Mutations at the interface between a nanobody and an aspartyl protease

A leucine in a loop of the target, an aspartyl protease, marked the site studied here: the starting nanobody (VHH) reached it from the framework, CDR2 and CDR3. Nearby lay a strand bearing two valines and a helix bearing two glutamates. Nothing was measured experimentally; all structures and binding effects were computational predictions.

Target sequence: MATFEWGNVNIRGEVKIELGINDLLSFDVDGIPYSITLDTGTYVTVRELHTSEFVEALSQKVIAQQIPIDVLLGGSLDDQGKVNYIVFNHKNPNGKITNFRGTMKSLIFK

Starting nanobody sequence: QVQLQESGGGLVQPGGSLRLSCAASGFTLSSYFMSWVRQAPGEGREWVSSIYRSGSIIYYADSVKGRFTIARDNVKNTLYLLMDSLKSDDTAVYYCARTDFKSKKVSWGQGTQVTVSS

This is the structural model for those sequences.
Amino acid sequence: MATFEWGNVNIRGEVKIELGINDLLSFDVDGIPYSITLDTGTYVTVRELHTSEFVEALSQKVIAQQIPIDVLLGGSLDDQGKVNYIVFNHKNPNGKITNFRGTMKSLIFK
Amino acid sequence: QVQLQESGGGLVQPGGSLRLSCAASGFTLSSYFMSWVRQAPGEGREWVSSIYRSGSIIYYADSVKGRFTIARDNVKNTLYLLMDSLKSDDTAVYYCARTDFKSKKVSWGQGTQVTVSS
């Protein structure tokens, strides 16, 4: 039913990805499994300018595989603690995104 | 040398429209995260909108959603802010900003004044 899946790990600042260690995220969209990987690197989020290399990198992989979801930068500027989260949004309001897994999962979900 | 030059500000009545331009030189706009930020007299800077490198990821502050549109013309290497339904609260100096995460620098223009007054 829900089309939005919020992460709950703060990605503000730097997220470091290392090949073979924390680079793989998998999930199902409408029952279809997808996997994406990010290159080794440091991915920066600047909350005050609402810009995130992590969001952009994930979005580019999603677009390249034509996965029918958006990857968004969440977190309010008014949020106490000044945090940012990854948000996954199904482009179809009746669609489902489920079963997050992979070595990258703990960078996005506790 | 990186330069950002804003223009298109002015005096407008409430409900009016303006188009701000930010001419970029010394770099390719589409290679960077670009933002509009505004500052009213005596206040801190307020983020308005950002457009990501691909151009398909765009964000607006809640205070301007539905009224403002960020756009980019890669041929002219120019960033735009189309402002409709202007209110007195929109009165501010508007700056365009380029974020370069590798150098950890934000480059700013000189700003253009927008004044919404009856």

Residues were numbered sequentially along each chain, not by an antibody scheme. Each round mutated the best binder so far, called the working design.

Round 1. The binder received T99V/F101M in CDR3, and predicted binding improved. T99 had only grazed target L49, whereas V99 packed against it, with a methyl replacing the hydroxyl beside the leucine. M101 kept the contacts of F101 with target V44, V46, T51 and E53, and binder I57 gained one with target S59. Better nonpolar packing was a plausible cause, although neither mutation was isolated. Both were carried forward.

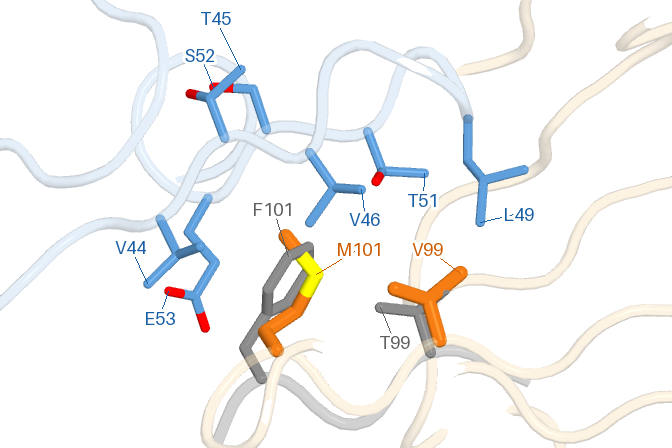
T99V/F101M near target V44, V46, L49, T51 and E53, with old side chains gray, new ones orange and target residues blue. In every panel, a dashed line is a polar contact in that particular model; the text counts only contacts that most of the models share.

Round 2. Variant F33Y/Y52P showed a large loss in predicted affinity. Binder F33, in CDR1, had rested on target T51, S52, E53 and E56, while binder Y52, in CDR2, had hydrogen-bonded to the backbone of target H50 and S52. The variant could not be placed reliably. Proline cannot make those bonds and may have distorted CDR2, but its effect could not be separated from that of F33Y.

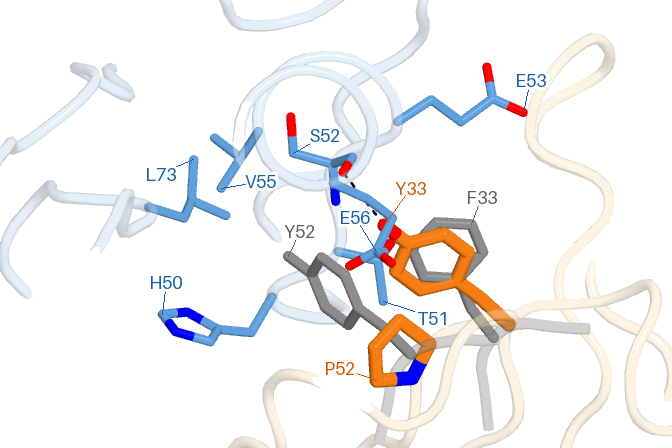
F33Y/Y52P beside target H50, T51, S52, E53 and E56.

Round 3. According to the prediction, Y59I/V106W bound about as well as the working design. In CDR2, I59 still touched target H50 but lost the tyrosine's packing on target L72 and its hydrogen bond to the L73 backbone. In CDR3, W106 reached target E48 as well as L49, and binder I57 picked up target V55. Gains and losses may have cancelled, and neither mutation was kept.

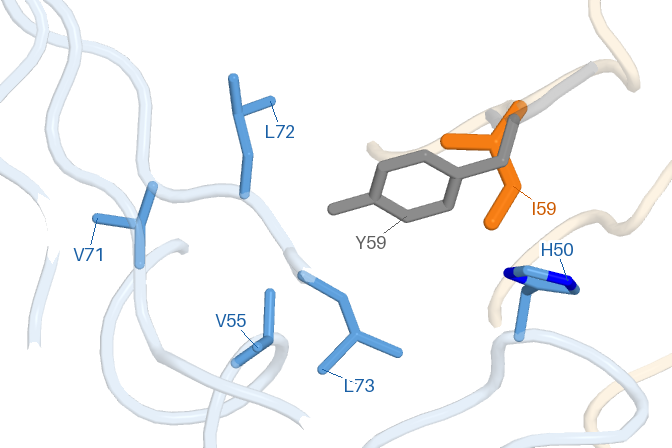
Y59I with target H50, V55, L72 and L73.

Round 4. K104R was introduced in CDR3, and the computed outcome was an improvement. The lysine had packed against target V44 and formed a salt bridge with target E14. In this model the arginine retained only the V44 contact, so the contacts did not explain the gain. K104R joined the working design.

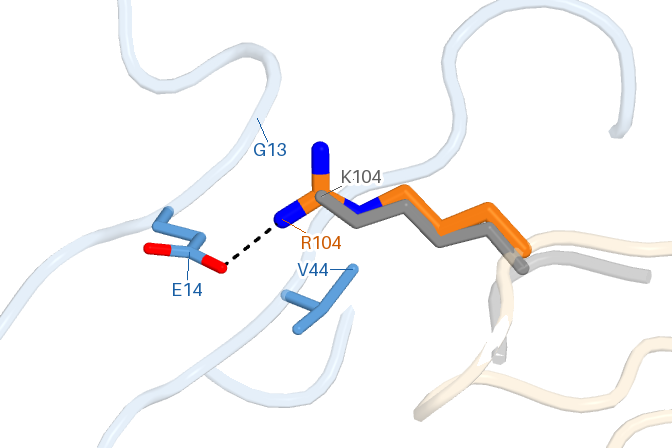
K104R near target G13, E14 and V44.

Round 5. Modelled against the target, F33E/R104Y lost much of its affinity. No dependable binding geometry emerged, leaving the new contacts unknown. Glutamate at binder position 33 replaced a ring beside target E53 and E56 with a like charge, which would be expected to repel them. Losing binder R104, which had lain against target V44, may also have contributed.

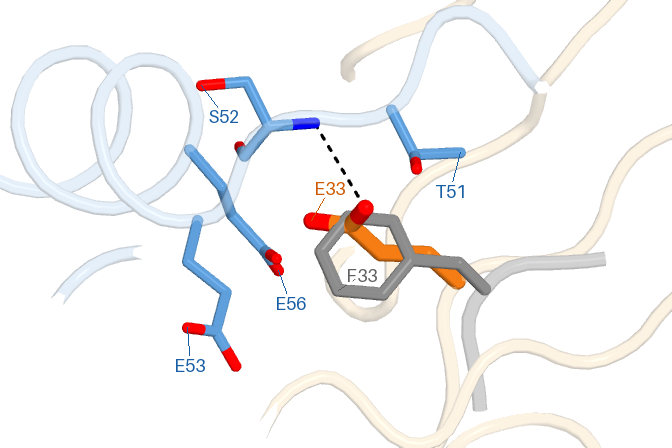
F33E with target T51, S52, E53 and E56.

Round 6. The CDR2 variant R53N was predicted to bind far worse than the working design. Binder R53 had formed salt bridges with target E53 and E56, as well as a backbone hydrogen bond and packing with E56. The shorter, neutral asparagine scarcely reached E56, and new hydrogen bonds from binder S54 to that residue did not compensate. This single mutation suggested that the acidic helix favored a long, positively charged partner.

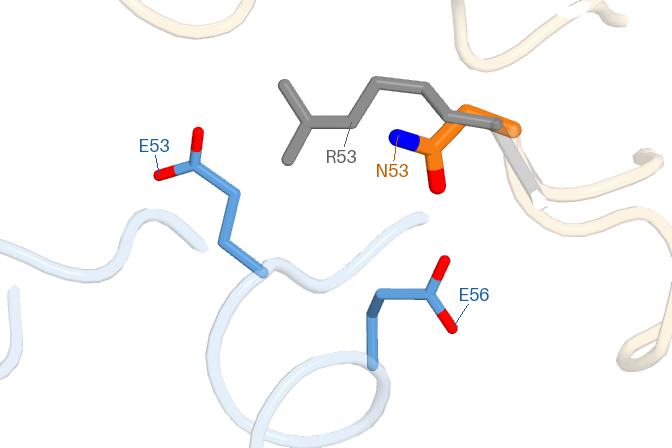
R53N opposite target E53 and E56.

Round 7. S50E was made in CDR2, and predicted binding declined sharply. The serine had hydrogen-bonded to the backbone of target L49, whereas the glutamate only brushed target L49, H50 and T51. Binder Y52 also lost its contact with target T51, and binder R53 its packing and backbone hydrogen bond with target E56. A larger, charged side chain probably fitted poorly here and unsettled its neighbors.

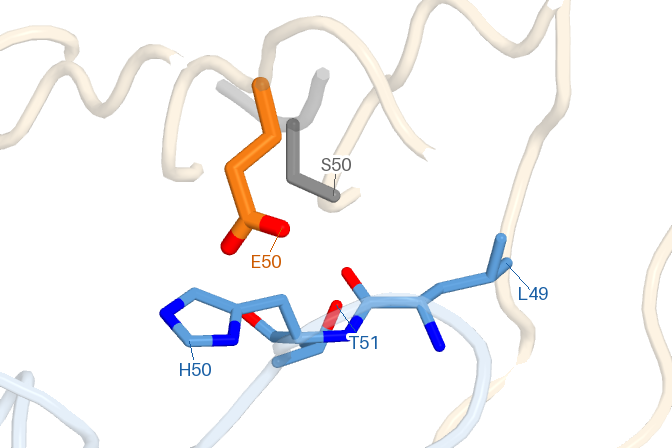
S50E beside target L49, H50 and T51.

Round 8. Variant R53Y/V99I gave a loss in computed affinity. Binder Y53 lay against target E56 but formed neither of the arginine's salt bridges. Binder I99 added target V46 to its L49 contact, and binder S54 again hydrogen-bonded to E56. Given round 6, the missing charge was the likelier cause, although V99I was not tested alone.

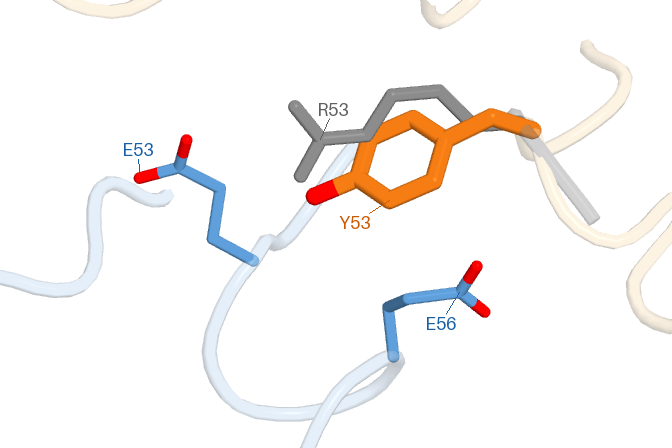
R53Y with target E53 and E56.

Round 9. In the prediction, Y59I/R104L bound worse than the working design. Binder I59 kept target H50 but lost the hydrogen bond to the L73 backbone, and binder L104 hardly met target V44. Binder I57 also lost its packing on target E56. Because Y59I had been tolerated in round 3, R104L was the stronger suspect, though V106W could have masked a cost there.

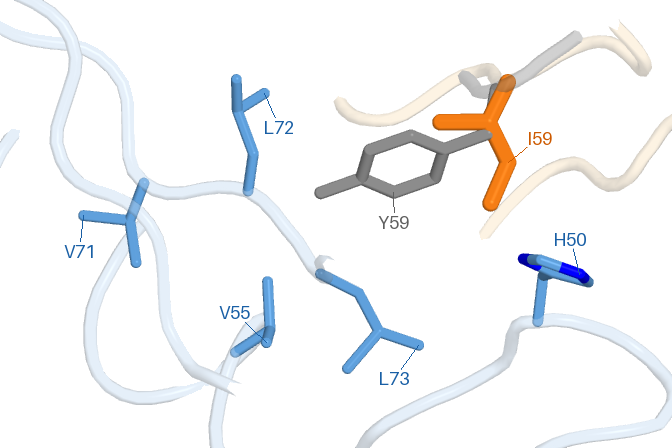
Y59I near target H50, V55, L72 and L73.

Round 10. The binder received Y52F, and predicted binding was essentially unchanged. Removing the hydroxyl eliminated the hydrogen bonds to the backbone of target H50 and S52. The ring stayed on target T51 and E56 and added packing with S52 and V55, while the backbone of binder S54 bonded to E56. These gains may have offset the loss. The working design kept its tyrosine.

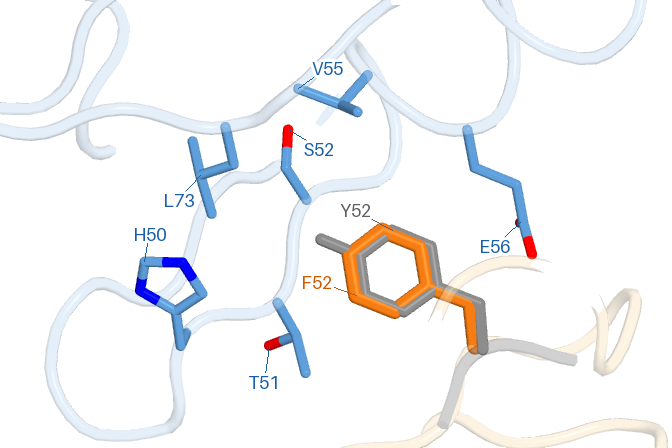
Y52F among target H50, T51, S52, V55 and E56.

Round 11. Variant Y59F produced a gain in predicted affinity. The phenylalanine gave up the hydrogen bond to the backbone of target L73 but packed against target V55 and L72 as well as H50. Without its hydroxyl, the ring apparently settled better on this nonpolar patch. Elsewhere, binder S35 gained a hydrogen bond to the target L49 backbone, and binder R53 lost its packing on target E56. Y59F was carried forward.

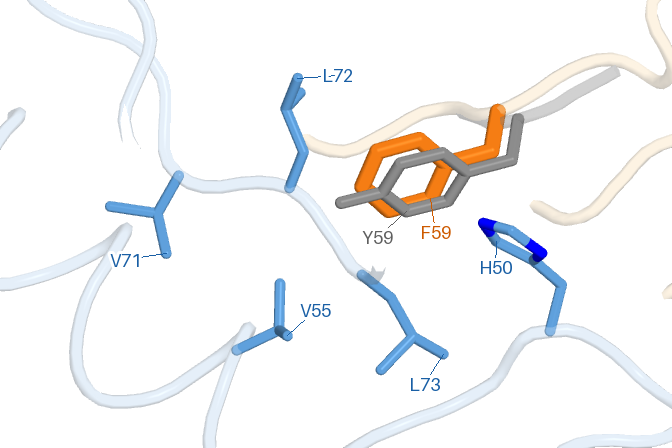
Y59F with target H50, V55, L72 and L73.

Round 12. Y52F/F59N was computed to bind far worse than the working design. Binder N59 hydrogen-bonded to the backbone of target H50 but gave up the packing on target H50, V55 and L72, and the bond from binder S35 disappeared. Binder F52 made the same contacts as in round 10, where it had been neutral. The damage therefore probably came from placing a small polar residue on the nonpolar patch.

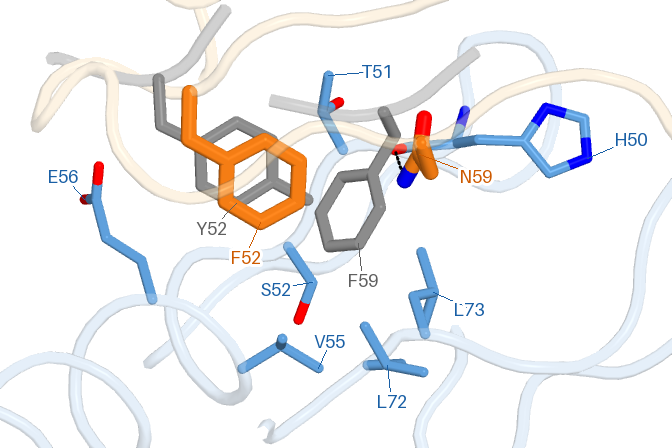
Y52F/F59N near target H50, T51, S52, V55, E56 and L72.

Round 13. R104M was introduced, and the predicted outcome was a decline. In the model of the current working design, the arginine formed a salt bridge with target E14 and lay against target V44. Methionine touched target G13, E14 and V44 but could not pair with the charge. This suggested a preference for a basic residue here, consistent with rounds 5 and 9.

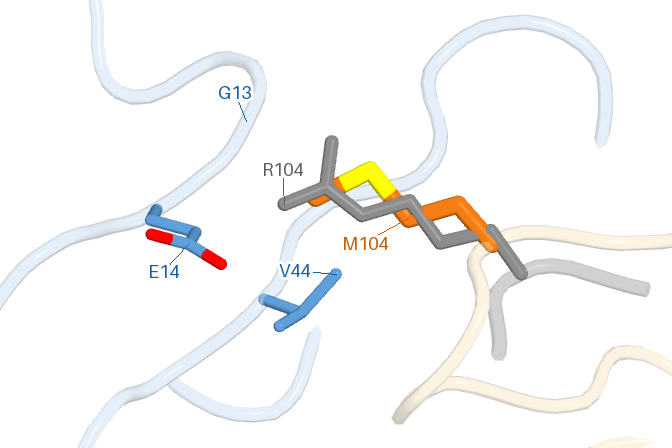
R104M beside target G13, E14 and V44.

Round 14. Variant I57L/M101W showed a large loss in modelled affinity. Binder L57 preserved the isoleucine's contacts with target E56 and S59. Binder W101 kept target V44 and E53 but lost V46 and T51, and binder F59 came away from target H50 and V55. Tryptophan may have been too bulky for a space that had accepted phenylalanine and methionine, although a contribution from I57L was not excluded.

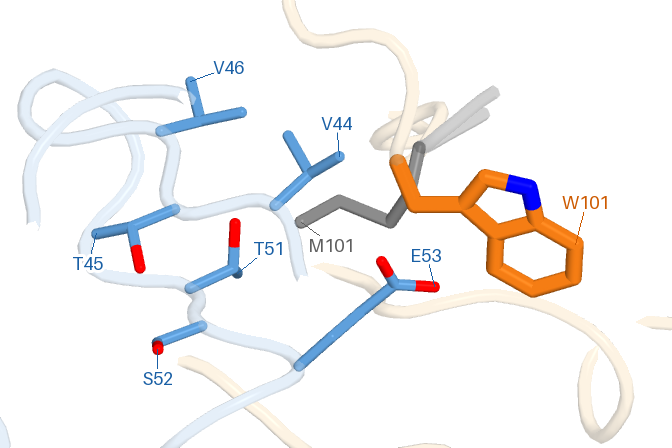
M101W with target V44, V46, T51 and E53.

Round 15. According to the prediction, V106I bound much like the working design. Both valine and isoleucine packed against target L49, and binder S35 gained a contact with the same leucine. The extra carbon seemed to be accommodated without benefit, and the valine was retained.

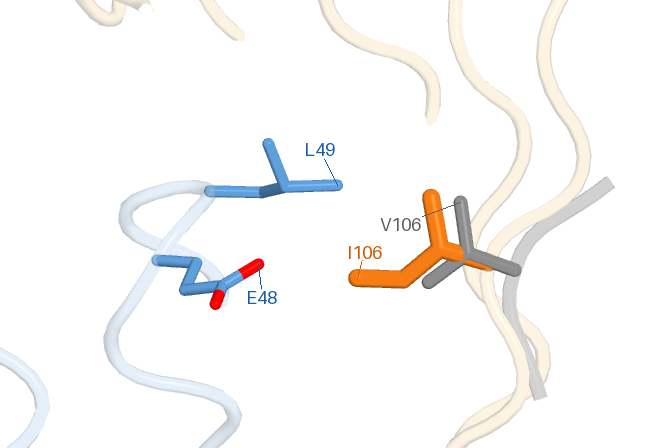
V106I next to target E48 and L49.

Round 16. The binder received F33Y/S50F, and predicted binding fell steeply. The model gave no trustworthy placement of the variant. Phenylalanine at binder position 50 could not reproduce the serine's hydrogen bond to the target L49 backbone and probably crowded that loop. F33Y had also been present in round 2, so an added hydroxyl near target T51, S52, E53 and E56 remained a possible cause.

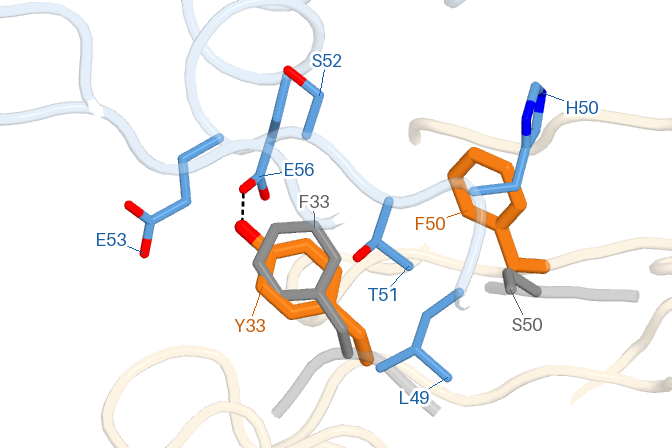
F33Y/S50F near target L49, H50, T51, S52, E53 and E56.

Round 17. The CDR3 variant D100E/S103T gave a gain in computed affinity. Neither position touched the target consistently before or after mutation, so direct contacts did not account for the result. Binder R104 gained packing on target V46, which may have reflected a shift in the CDR3 loop. Both mutations entered the working design, their separate effects unresolved.

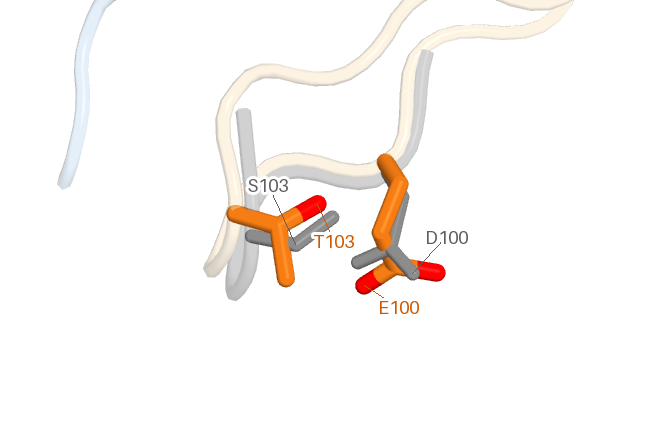
D100E/S103T, with no target residue near enough to be drawn.

Round 18. S35L/R53S was predicted to bind far worse than the working design, and its position on the target was uncertain. Serine at binder position 53 removed the charge that had paired with target E53 and E56, a loss that had been costly in round 6. In CDR1, leucine may also have been too large where S35 had only skimmed target L49 and T51.

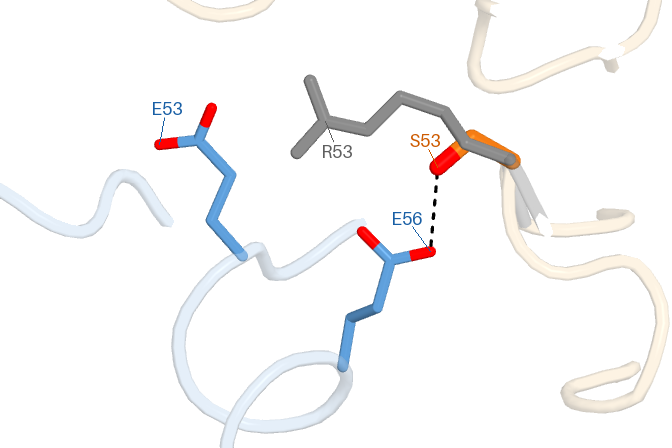
R53S opposite target E53 and E56.

The best design overall was that of round 17, carrying Y59F/T99V/D100E/F101M/S103T/K104R. It was predicted to bind far better than the starting nanobody, and its interface was modelled with confidence.

Final sequence: QVQLQESGGGLVQPGGSLRLSCAASGFTLSSYFMSWVRQAPGEGREWVSSIYRSGSIIFYADSVKGRFTIARDNVKNTLYLLMDSLKSDDTAVYYCARVEMKTRKVSWGQGTQVTVSS

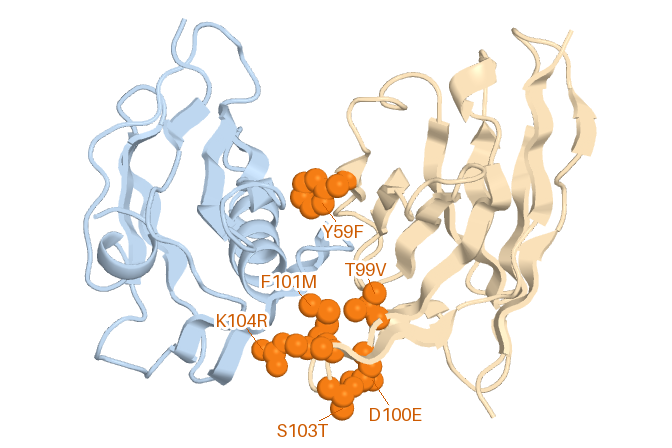
The whole final complex, with the target pale blue, the binder pale orange and side chains that differ from the start as orange spheres.

Against the target's acidic residues, the predictions favored long, basic binder side chains: R53 for target E53 and E56, and R104 for target E14. Binder K102 also paired with E53 but was never varied. On the nonpolar surfaces, they favored binder F59 over target V55 and L72, and the binder pair V99 and M101 across target V44, V46 and L49. Target L49 was further held by binder W47, by valine or isoleucine at binder position 106, and by the small hydrogen-bonding S50. Aromatic rings at binder positions 33 and 52 covered target T51 and E56, with either tyrosine or phenylalanine serving at 52, while the binder pair E100 and T103 appeared to help indirectly.

The predictions disfavored removing the binder's positive charge at 53 or 104, enlarging residue 50, and placing a small polar residue at 59. On the weaker evidence of paired mutations, they also argued against replacing F33 and against proline at 52, leucine at 35 or tryptophan at 101.